# Side-chain requirements of a nanobody against a molybdopterin synthase subunit

The starting design is a 126-residue nanobody that sits against a largely helical patch of its target, the molybdopterin synthase sulfur carrier subunit from Pseudomonadota. All structures and binding outcomes here are computational predictions, with no experimental measurement behind them.

Target sequence: MNITVRYFASIREAMGTSSESLTTMATTVGALREELMARSEAAANALAHGKAVRMALNQEMCQGDAALKAGDEVAFFPPVTGG

Starting design: QVQLVESGGGLVQPGGSLRLSCVASGFTDDPNSYKTMGWFRQAPGKEREGLSRILLDPSGATSYSDSVKGRFTISRDNAKNTVYLQMNSLKPEDTAVYYCARFTYDRSSGTPTWYWGQGTQVTVSS

Modelled complex:
């Protein structure tokens, strides 16, 4: 399915772009996150912070079990600093 | 103990084809981890670029970067612990060192780990 992904702050820096359109086999936001981790060491380090990485689906905050459909927009936000 | 060994690189003319192989050894199977194998390349003066990967689960799902989609095909032979990259319609800009890589993400600890092969040179030139 085709989706749009947006990356903020340190995740944007690690992914090398602020947004992209991509084709994914993932059916949930959590599965998509794991797929993106596998792109590079920088992506893995940025996205692997477990509960600290925040996610949104179509501009609403969500958890990894949120279901994806074609045309969806997913956003990843880094953990709050101070850790 | 863990090891990734690439082979199949060489010199080829534009429009030609090559097939790379990566043999994995020494890895343990942990069902609680997300695992992939894939191919990266690094051309002189450029950053390492991800090209393709395959999930090491029963689905065997694959993905490709836009730069190689439609020209490169990743595949896997579980019995031989081997992943392949079939490269067709090669262009001079495909000239690079190609690396096999394995990614493991332990969902329990949240720990990502990367494993890298030594690299194999691919040169596309007339």
């Amino acid at each position: 399915m085709n989706i749009t992904v947006r990356y903020f702050a340190s995740i944007r820096e690690a992914m090398g772009t602020s947004s992209e359109s991509l084709t994914t086999m993932a059916t949930t936001v959590g599965a998509l996150r794991e797929e993106l981790m596998a792109r590079s060491e920088a992506a893995a380090n940025a996205l692997a912070h477990g509960k600290a990485v925040r996610m949104a689906l179509n501009q609403e905050m969500c958890q990894g079990d949120a279901a994806l459909k074609a045309g969806d927009e997913v956003a990843f936000f880094p953990p709050v600093t101070g850790g | 103990q863990v090891q990734l060994v690439e082979s199949g690189g060489g010199l080829v003319q534009p429009g030609g084809s090559l097939r790379l192989s990566c043999v994995a050894s020494g890895f343990t199977d942990d069902p609680n981890s997300y695992k992939t194998m894939g191919w990266f390349r690094q051309a002189p003066g450029k950053e390492r670029e991800g090209l393709s990967r395959i999930l090491l689960d029963p689905s065997g799902a694959t993905s490709y970067s836009d730069s190689v989609k439609g020209r490169f095909t990743i595949s896997r032979d579980n019995a031989k612990n081997t992943v392949y990259l079939q490269m067709n319609s090669l262009k001079p800009e495909d000239t690079a060192v190609y690396y096999c890589a394995r990614f493991t993400y332990d969902r329990s600890s949240g720990t990502p780990t990367w494993y890298w092969g030594q690299g194999t040179q691919v040169t596309v030139s007339s």

Numbering runs sequentially along each chain and follows no antibody scheme. The binder's CDR3 loop supplies most of the interface: Phe103 lies against target Met37, Ala38 and Ala44, Tyr105 against Glu34, Met37 and Ala48, Pro112 against Ala44 and Ala48, and Trp114 against Ala38, Ser40 and Glu41. Target Glu34 also touches binder Tyr34 in CDR1 and forms a salt bridge with binder Arg107 in CDR3. From CDR2, Arg53 contacts target Ala38 and hydrogen-bonds to the Glu35 backbone, while Ala61 meets target Met25.

All mutations are in the binder, and each variant is built from and compared with the incumbent, the best design so far.

## 1. Y34R, F103Y and P112L

With Y34R, F103Y and P112L, predicted binding comes out far weaker than for the starting design. The variant cannot be placed reliably, so its contacts are unknown. Arginine might complement target Glu34, but the other mutations bring a hydroxyl toward nonpolar Met37 and a bulkier side chain toward Ala44 and Ala48. Their effects cannot be separated.

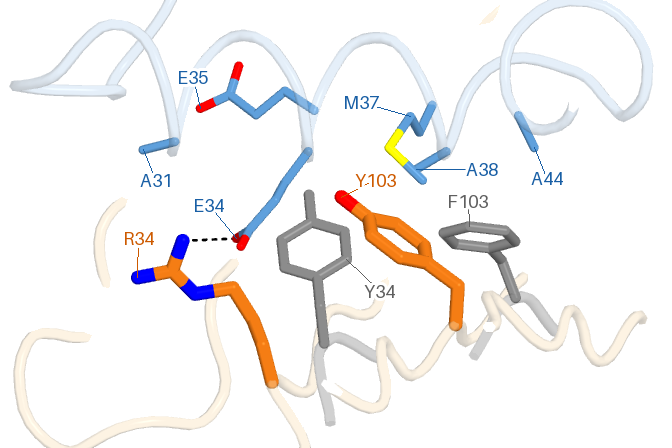
F103Y and Y34R are shown near target Glu34, Met37, Ala38 and Ala44, with old side chains gray, new ones orange and target residues blue. Throughout, dashed lines are the polar contacts of just the one model drawn; only those that persist from model to model count as bonds in the text.

## 2. Y34F, R53F and R107M

The binder with Y34F, R53F and R107M is predicted to underperform the incumbent. No dependable binding geometry emerges. Methionine cannot form Arg107's salt bridge to target Glu34, nor can a phenyl ring hydrogen-bond to the Glu35 backbone, so lost polar interactions are a plausible cause.

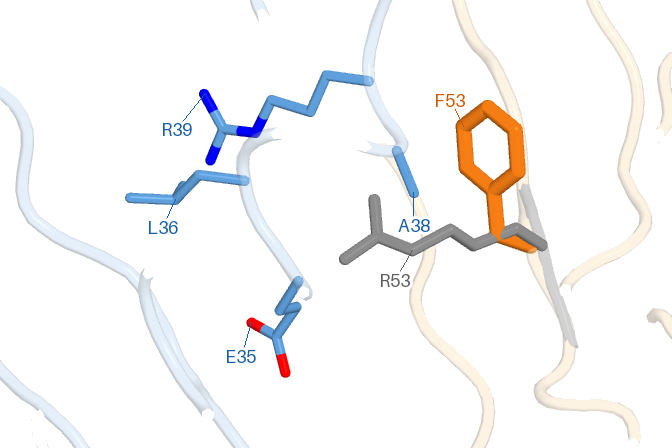
R53F is superimposed on the earlier design's pose, beside target Glu35, Ala38 and Arg39.

## 3. F103M

The sequence containing F103M is computed to bind with roughly unchanged tightness. Its pose differs, however: whereas Phe103 covers target Met37, Ala38 and Ala44, Met103 rests against Glu35. The tie therefore does not show that methionine can fill the ring's original role, and the incumbent stays.

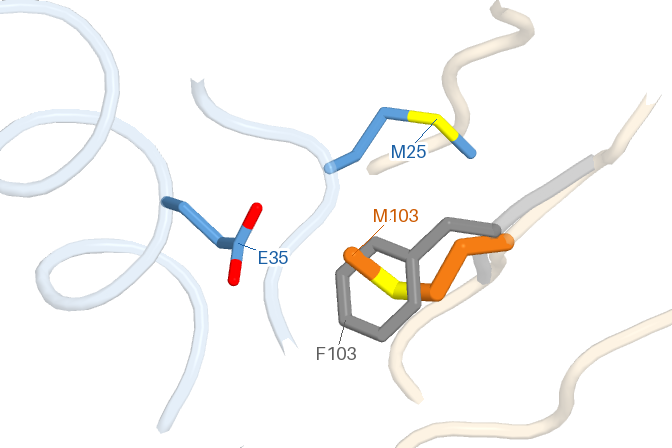
F103M appears near target Met25 and Glu35, with the old binder superimposed on the new pose.

## 4. P112R

According to the prediction, P112R makes the binder worse at holding the target. Proline contacts target Ala44 and Ala48, whereas the arginine variant finds no convincing placement. A long, charged side chain probably suits these small nonpolar residues less well than a compact ring does, and the loop may also lose useful rigidity.

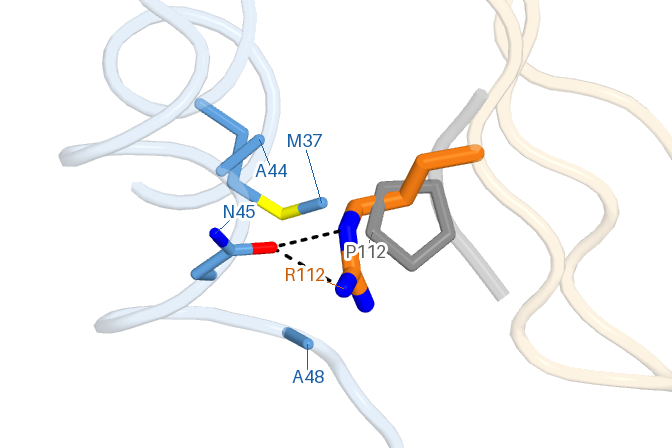
P112R is drawn with target Met37, Ala44, Asn45 and Ala48.

## 5. N32D, L55P and W114F

With N32D, L55P and W114F, the binder is expected to grip the target better, and it becomes the incumbent. Phe114 keeps tryptophan's contacts with target Ala38, Ser40 and Glu41, while binder positions 32 and 55 make no persistent contact before or after. Binder Arg53 trades its hydrogen bond to target Glu35 for packing against Arg39. The smaller ring may seat more comfortably, although its contribution is not isolated.

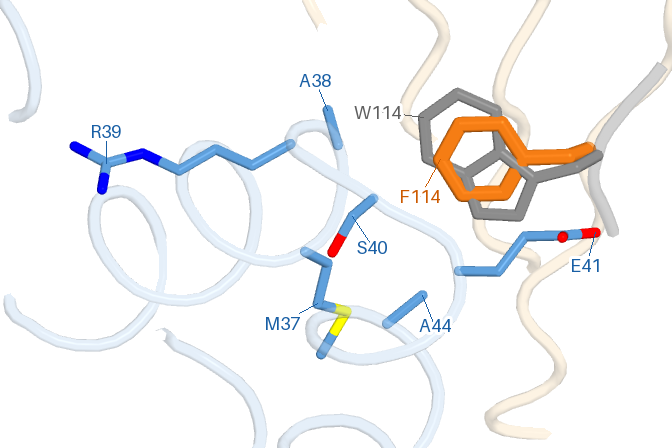
W114F is shown beside target Ala38, Ser40, Glu41 and Ala44.

## 6. T36L, A61V and F103L

With T36L, A61V and F103L, the modelled complex seems far more loosely bound. Binder Thr36 only grazes target Ala38, Ala61 meets Met25, and Phe103 covers the patch around Met37. The variant's orientation is unresolved, but enlarging the small residues could crowd the interface, and removing the ring could leave that patch poorly covered.

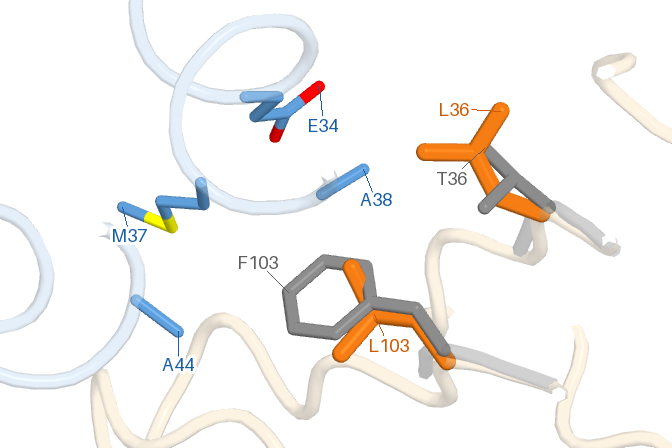
F103L and T36L are overlaid on the earlier design's pose, near target Met37, Ala38 and Ala44.

## 7. D30S and P55L

With D30S and P55L, computed binding comes out stronger than for the incumbent, and both are carried forward. P55L restores the original leucine. Neither position engages the target steadily in either design, and binder Arg53 loses its packing against target Arg39, so the contacts do not explain the gain.

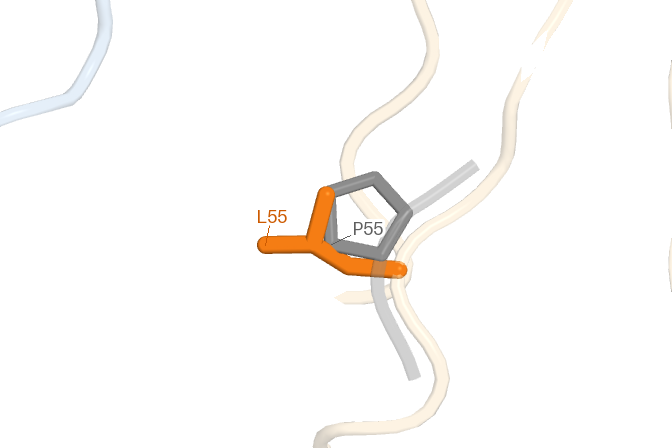
P55L is shown with no target residue near enough to draw.

## 8. T36Y and G110D

The binder with T36Y and G110D falls far short of the incumbent in the prediction. Thr36 and Gly110 only brush target Ala38 and Ala48, respectively, and their replacements cannot be located with confidence. Light contact need not mean spare room: tyrosine may be too large, while aspartate adds charge and restricts the backbone.

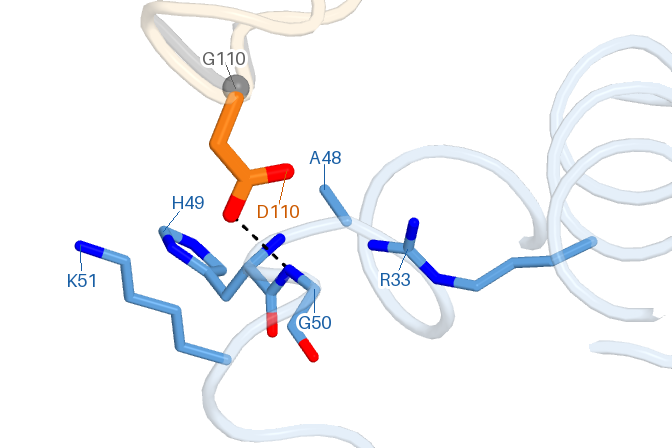
G110D is drawn near target Arg33, Ala48, His49 and Lys51.

## 9. Y34R and F103I

The sequence containing Y34R and F103I is predicted to bind much more loosely. In the incumbent, binder Tyr34 lies against target Glu34 and Glu35, and Phe103 against the adjoining nonpolar patch. Without these rings, no trustworthy pose is found. Any attraction between arginine and the glutamates appears insufficient to compensate.

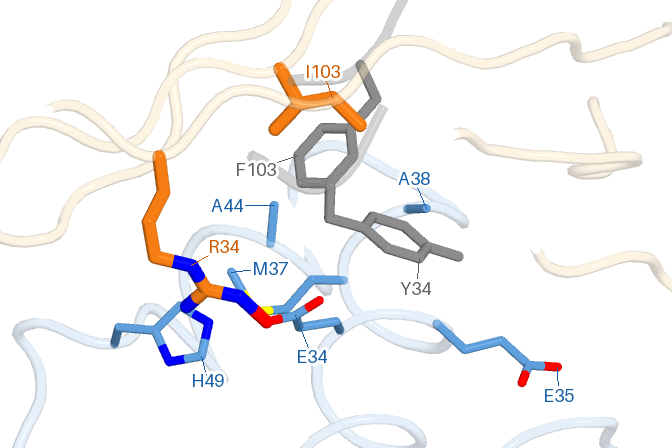
F103I and Y34R appear with target Glu34, Glu35, Met37 and Ala38.

## 10. K35T

According to the prediction, K35T makes the binder better at holding the target, and this variant becomes the incumbent. Neither lysine nor threonine makes a lasting target contact here, so direct interactions offer no explanation. A shorter, uncharged side chain might help arrange CDR1 around neighbouring Tyr34.

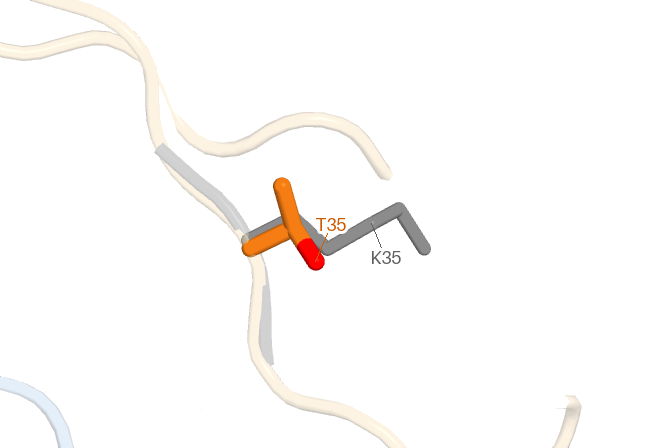
K35T is shown without target residues, none being close enough to include.

## 11. Y34L, R107N and F114Y

With Y34L, R107N and F114Y, the binder's predicted grip is far worse. The mutations remove the ring lying against target Glu34 and Glu35, delete the charge pairing with Glu34, and add a hydroxyl to the ring contacting Ala38, Ser40, Glu41 and Ala44. Any of these could contribute, and the new arrangement is too uncertain to interpret.

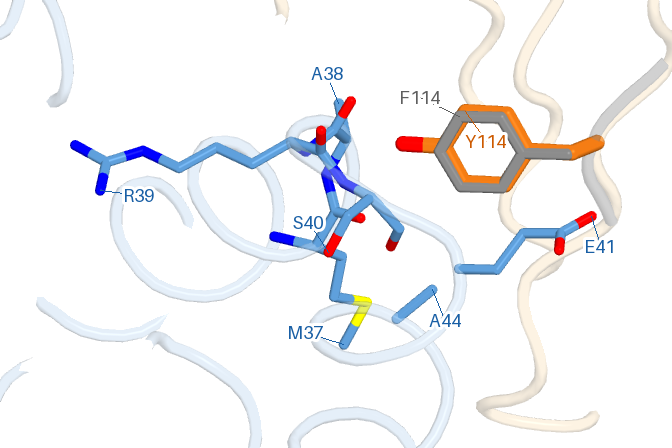
F114Y is superimposed on the earlier design's pose, beside target Ala38, Ser40, Glu41 and Ala44.

## 12. Y105W and F114Y

With Y105W and F114Y, the computed complex seems much more loosely bound. Binder Tyr105 normally spans target Glu34, Met37 and Ala48, with Phe114 over the surface around Ala38 and Glu41. Both replacements are aromatic but larger, and the variant has no well-defined placement. Aromatic character alone thus appears insufficient at one or both positions.

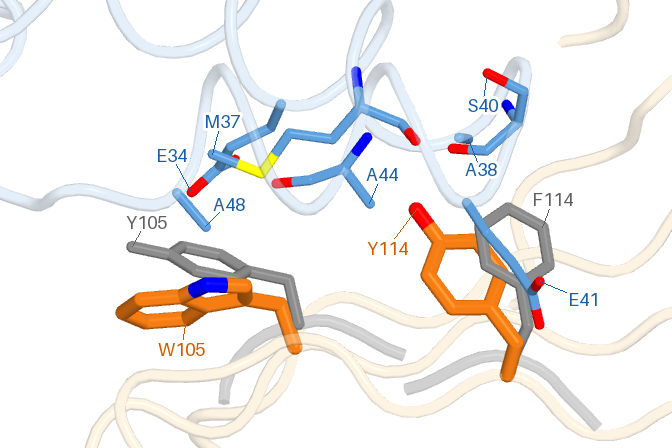
F114Y and Y105W are overlaid on the earlier design's pose, near target Glu34, Met37, Glu41 and Ala48.

## 13. S30Y, P31Y and T35V

With S30Y, P31Y and T35V, modelled binding comes out weaker than for the incumbent. These CDR1 positions lack stable target contacts before and after, leaving the decline unexplained. Added bulk, or the loss of proline's constraint or threonine's hydroxyl, might alter the loop.

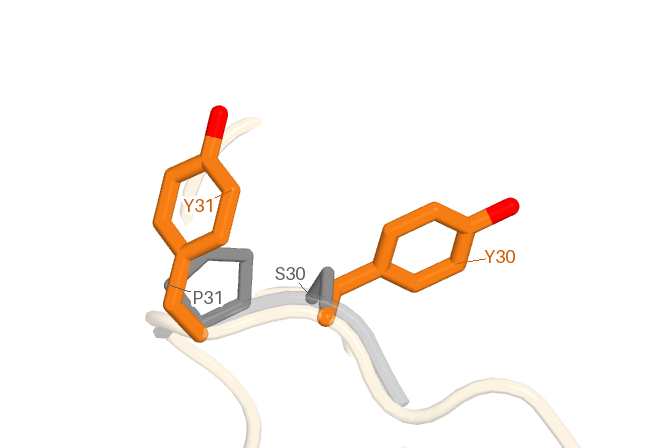
S30Y and P31Y are shown with no target residue within drawing range.

## 14. R53K and F103L

The binder with R53K and F103L is expected to underperform the incumbent by a wide margin. Binder Arg53 and Phe103 both contact target Ala38, and the variant yields no reliable pose. Lysine retains the positive charge that lies near target Arg39, so it may sacrifice packing without relieving repulsion, but its effect is confounded with the loss of the ring.

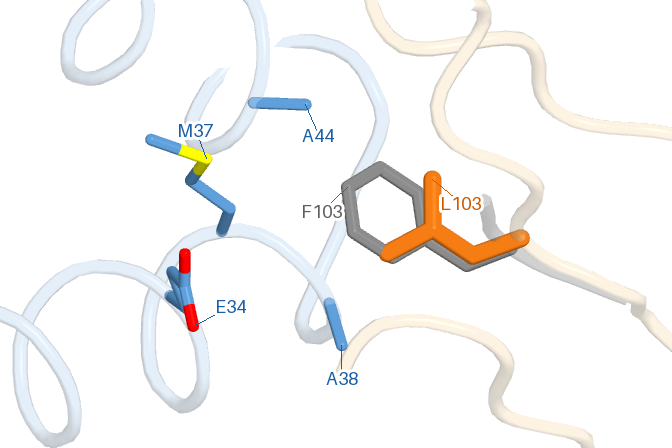
F103L is placed on the earlier design's pose, beside target Glu34, Met37, Ala38 and Ala44.

## 15. S30Y, F103Y and P112A

The sequence containing S30Y, F103Y and P112A is computed to bind far more loosely. The pose changes: binder Tyr103 meets target Met25 and Glu35 instead of the Met37 patch, Ala112 loses proline's contacts with Ala44 and Ala48, and position 30 still has no steady partner. The CDR3 mutations are the likelier cause, though neither is isolated.

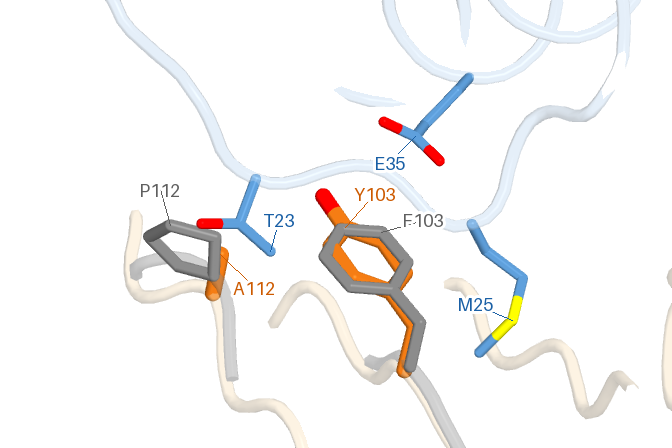
F103Y and P112A appear with target Thr23, Met25 and Glu35, with the old binder superimposed on the new pose.

## 16. F103L

With F103L alone, the predicted complex seems far more loosely bound. Phenylalanine's packing against target Met37, Ala38 and Ala44 gives way to an undetermined pose. Since leucine is also hydrophobic, the original arrangement probably depends on the broad, flat ring, consistent with methionine tying only in another pose. This mutation could by itself account for the losses in variants 6 and 14.

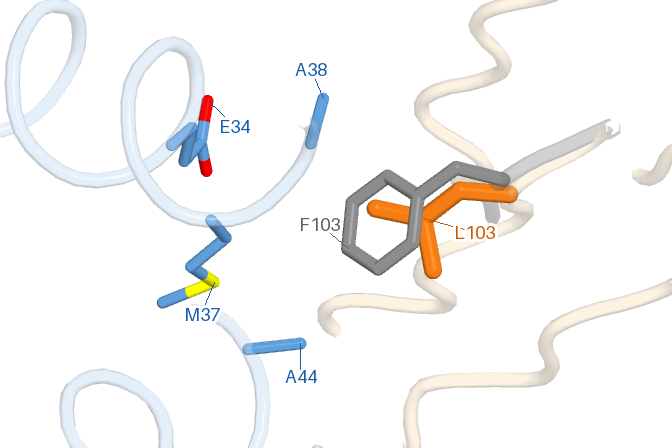
F103L is overlaid on the earlier design's pose, near target Met37, Ala38 and Ala44.

## What the target wants from a binder

The best design is variant 10, which carries D30S, N32D, K35T and W114F. It is predicted to bind far better than the starting design, with moderate confidence in the modelled interface.

Final design: QVQLVESGGGLVQPGGSLRLSCVASGFTDSPDSYTTMGWFRQAPGKEREGLSRILLDPSGATSYSDSVKGRFTISRDNAKNTVYLQMNSLKPEDTAVYYCARFTYDRSSGTPTFYWGQGTQVTVSS

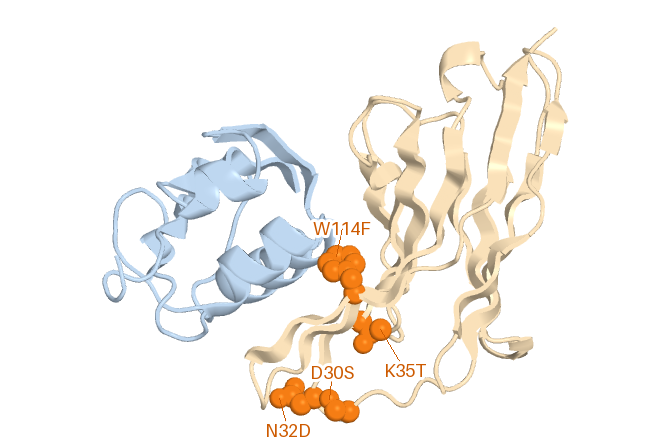
The final complex is shown with the target pale blue, the binder pale orange and side chains that differ from the start as orange spheres.

The predictions favor closely fitted CDR3 rings over target Met37, Ala38, Ala44 and Ala48. Single mutations support a flat phenylalanine at binder position 103 and a compact proline at 112, while support for Tyr105 and Phe114 comes from combined changes. Combined changes likewise favor keeping binder Tyr34 against target Glu34 and Glu35, Arg107 paired with Glu34, and Arg53 against Ala38 despite nearby Arg39. In the final model, the binder's framework also contributes, with Phe40 touching target Arg39 and Trp116 hydrogen-bonding to Glu41.

The predictions disfavor leucine at 103 and arginine at 112, along with combinations that enlarge the contacting rings, add bulk at binder positions 36 or 110, or remove the salt bridge. They favor preserving this contact surface while making modest changes beside it, most clearly a small, uncharged threonine at binder position 35.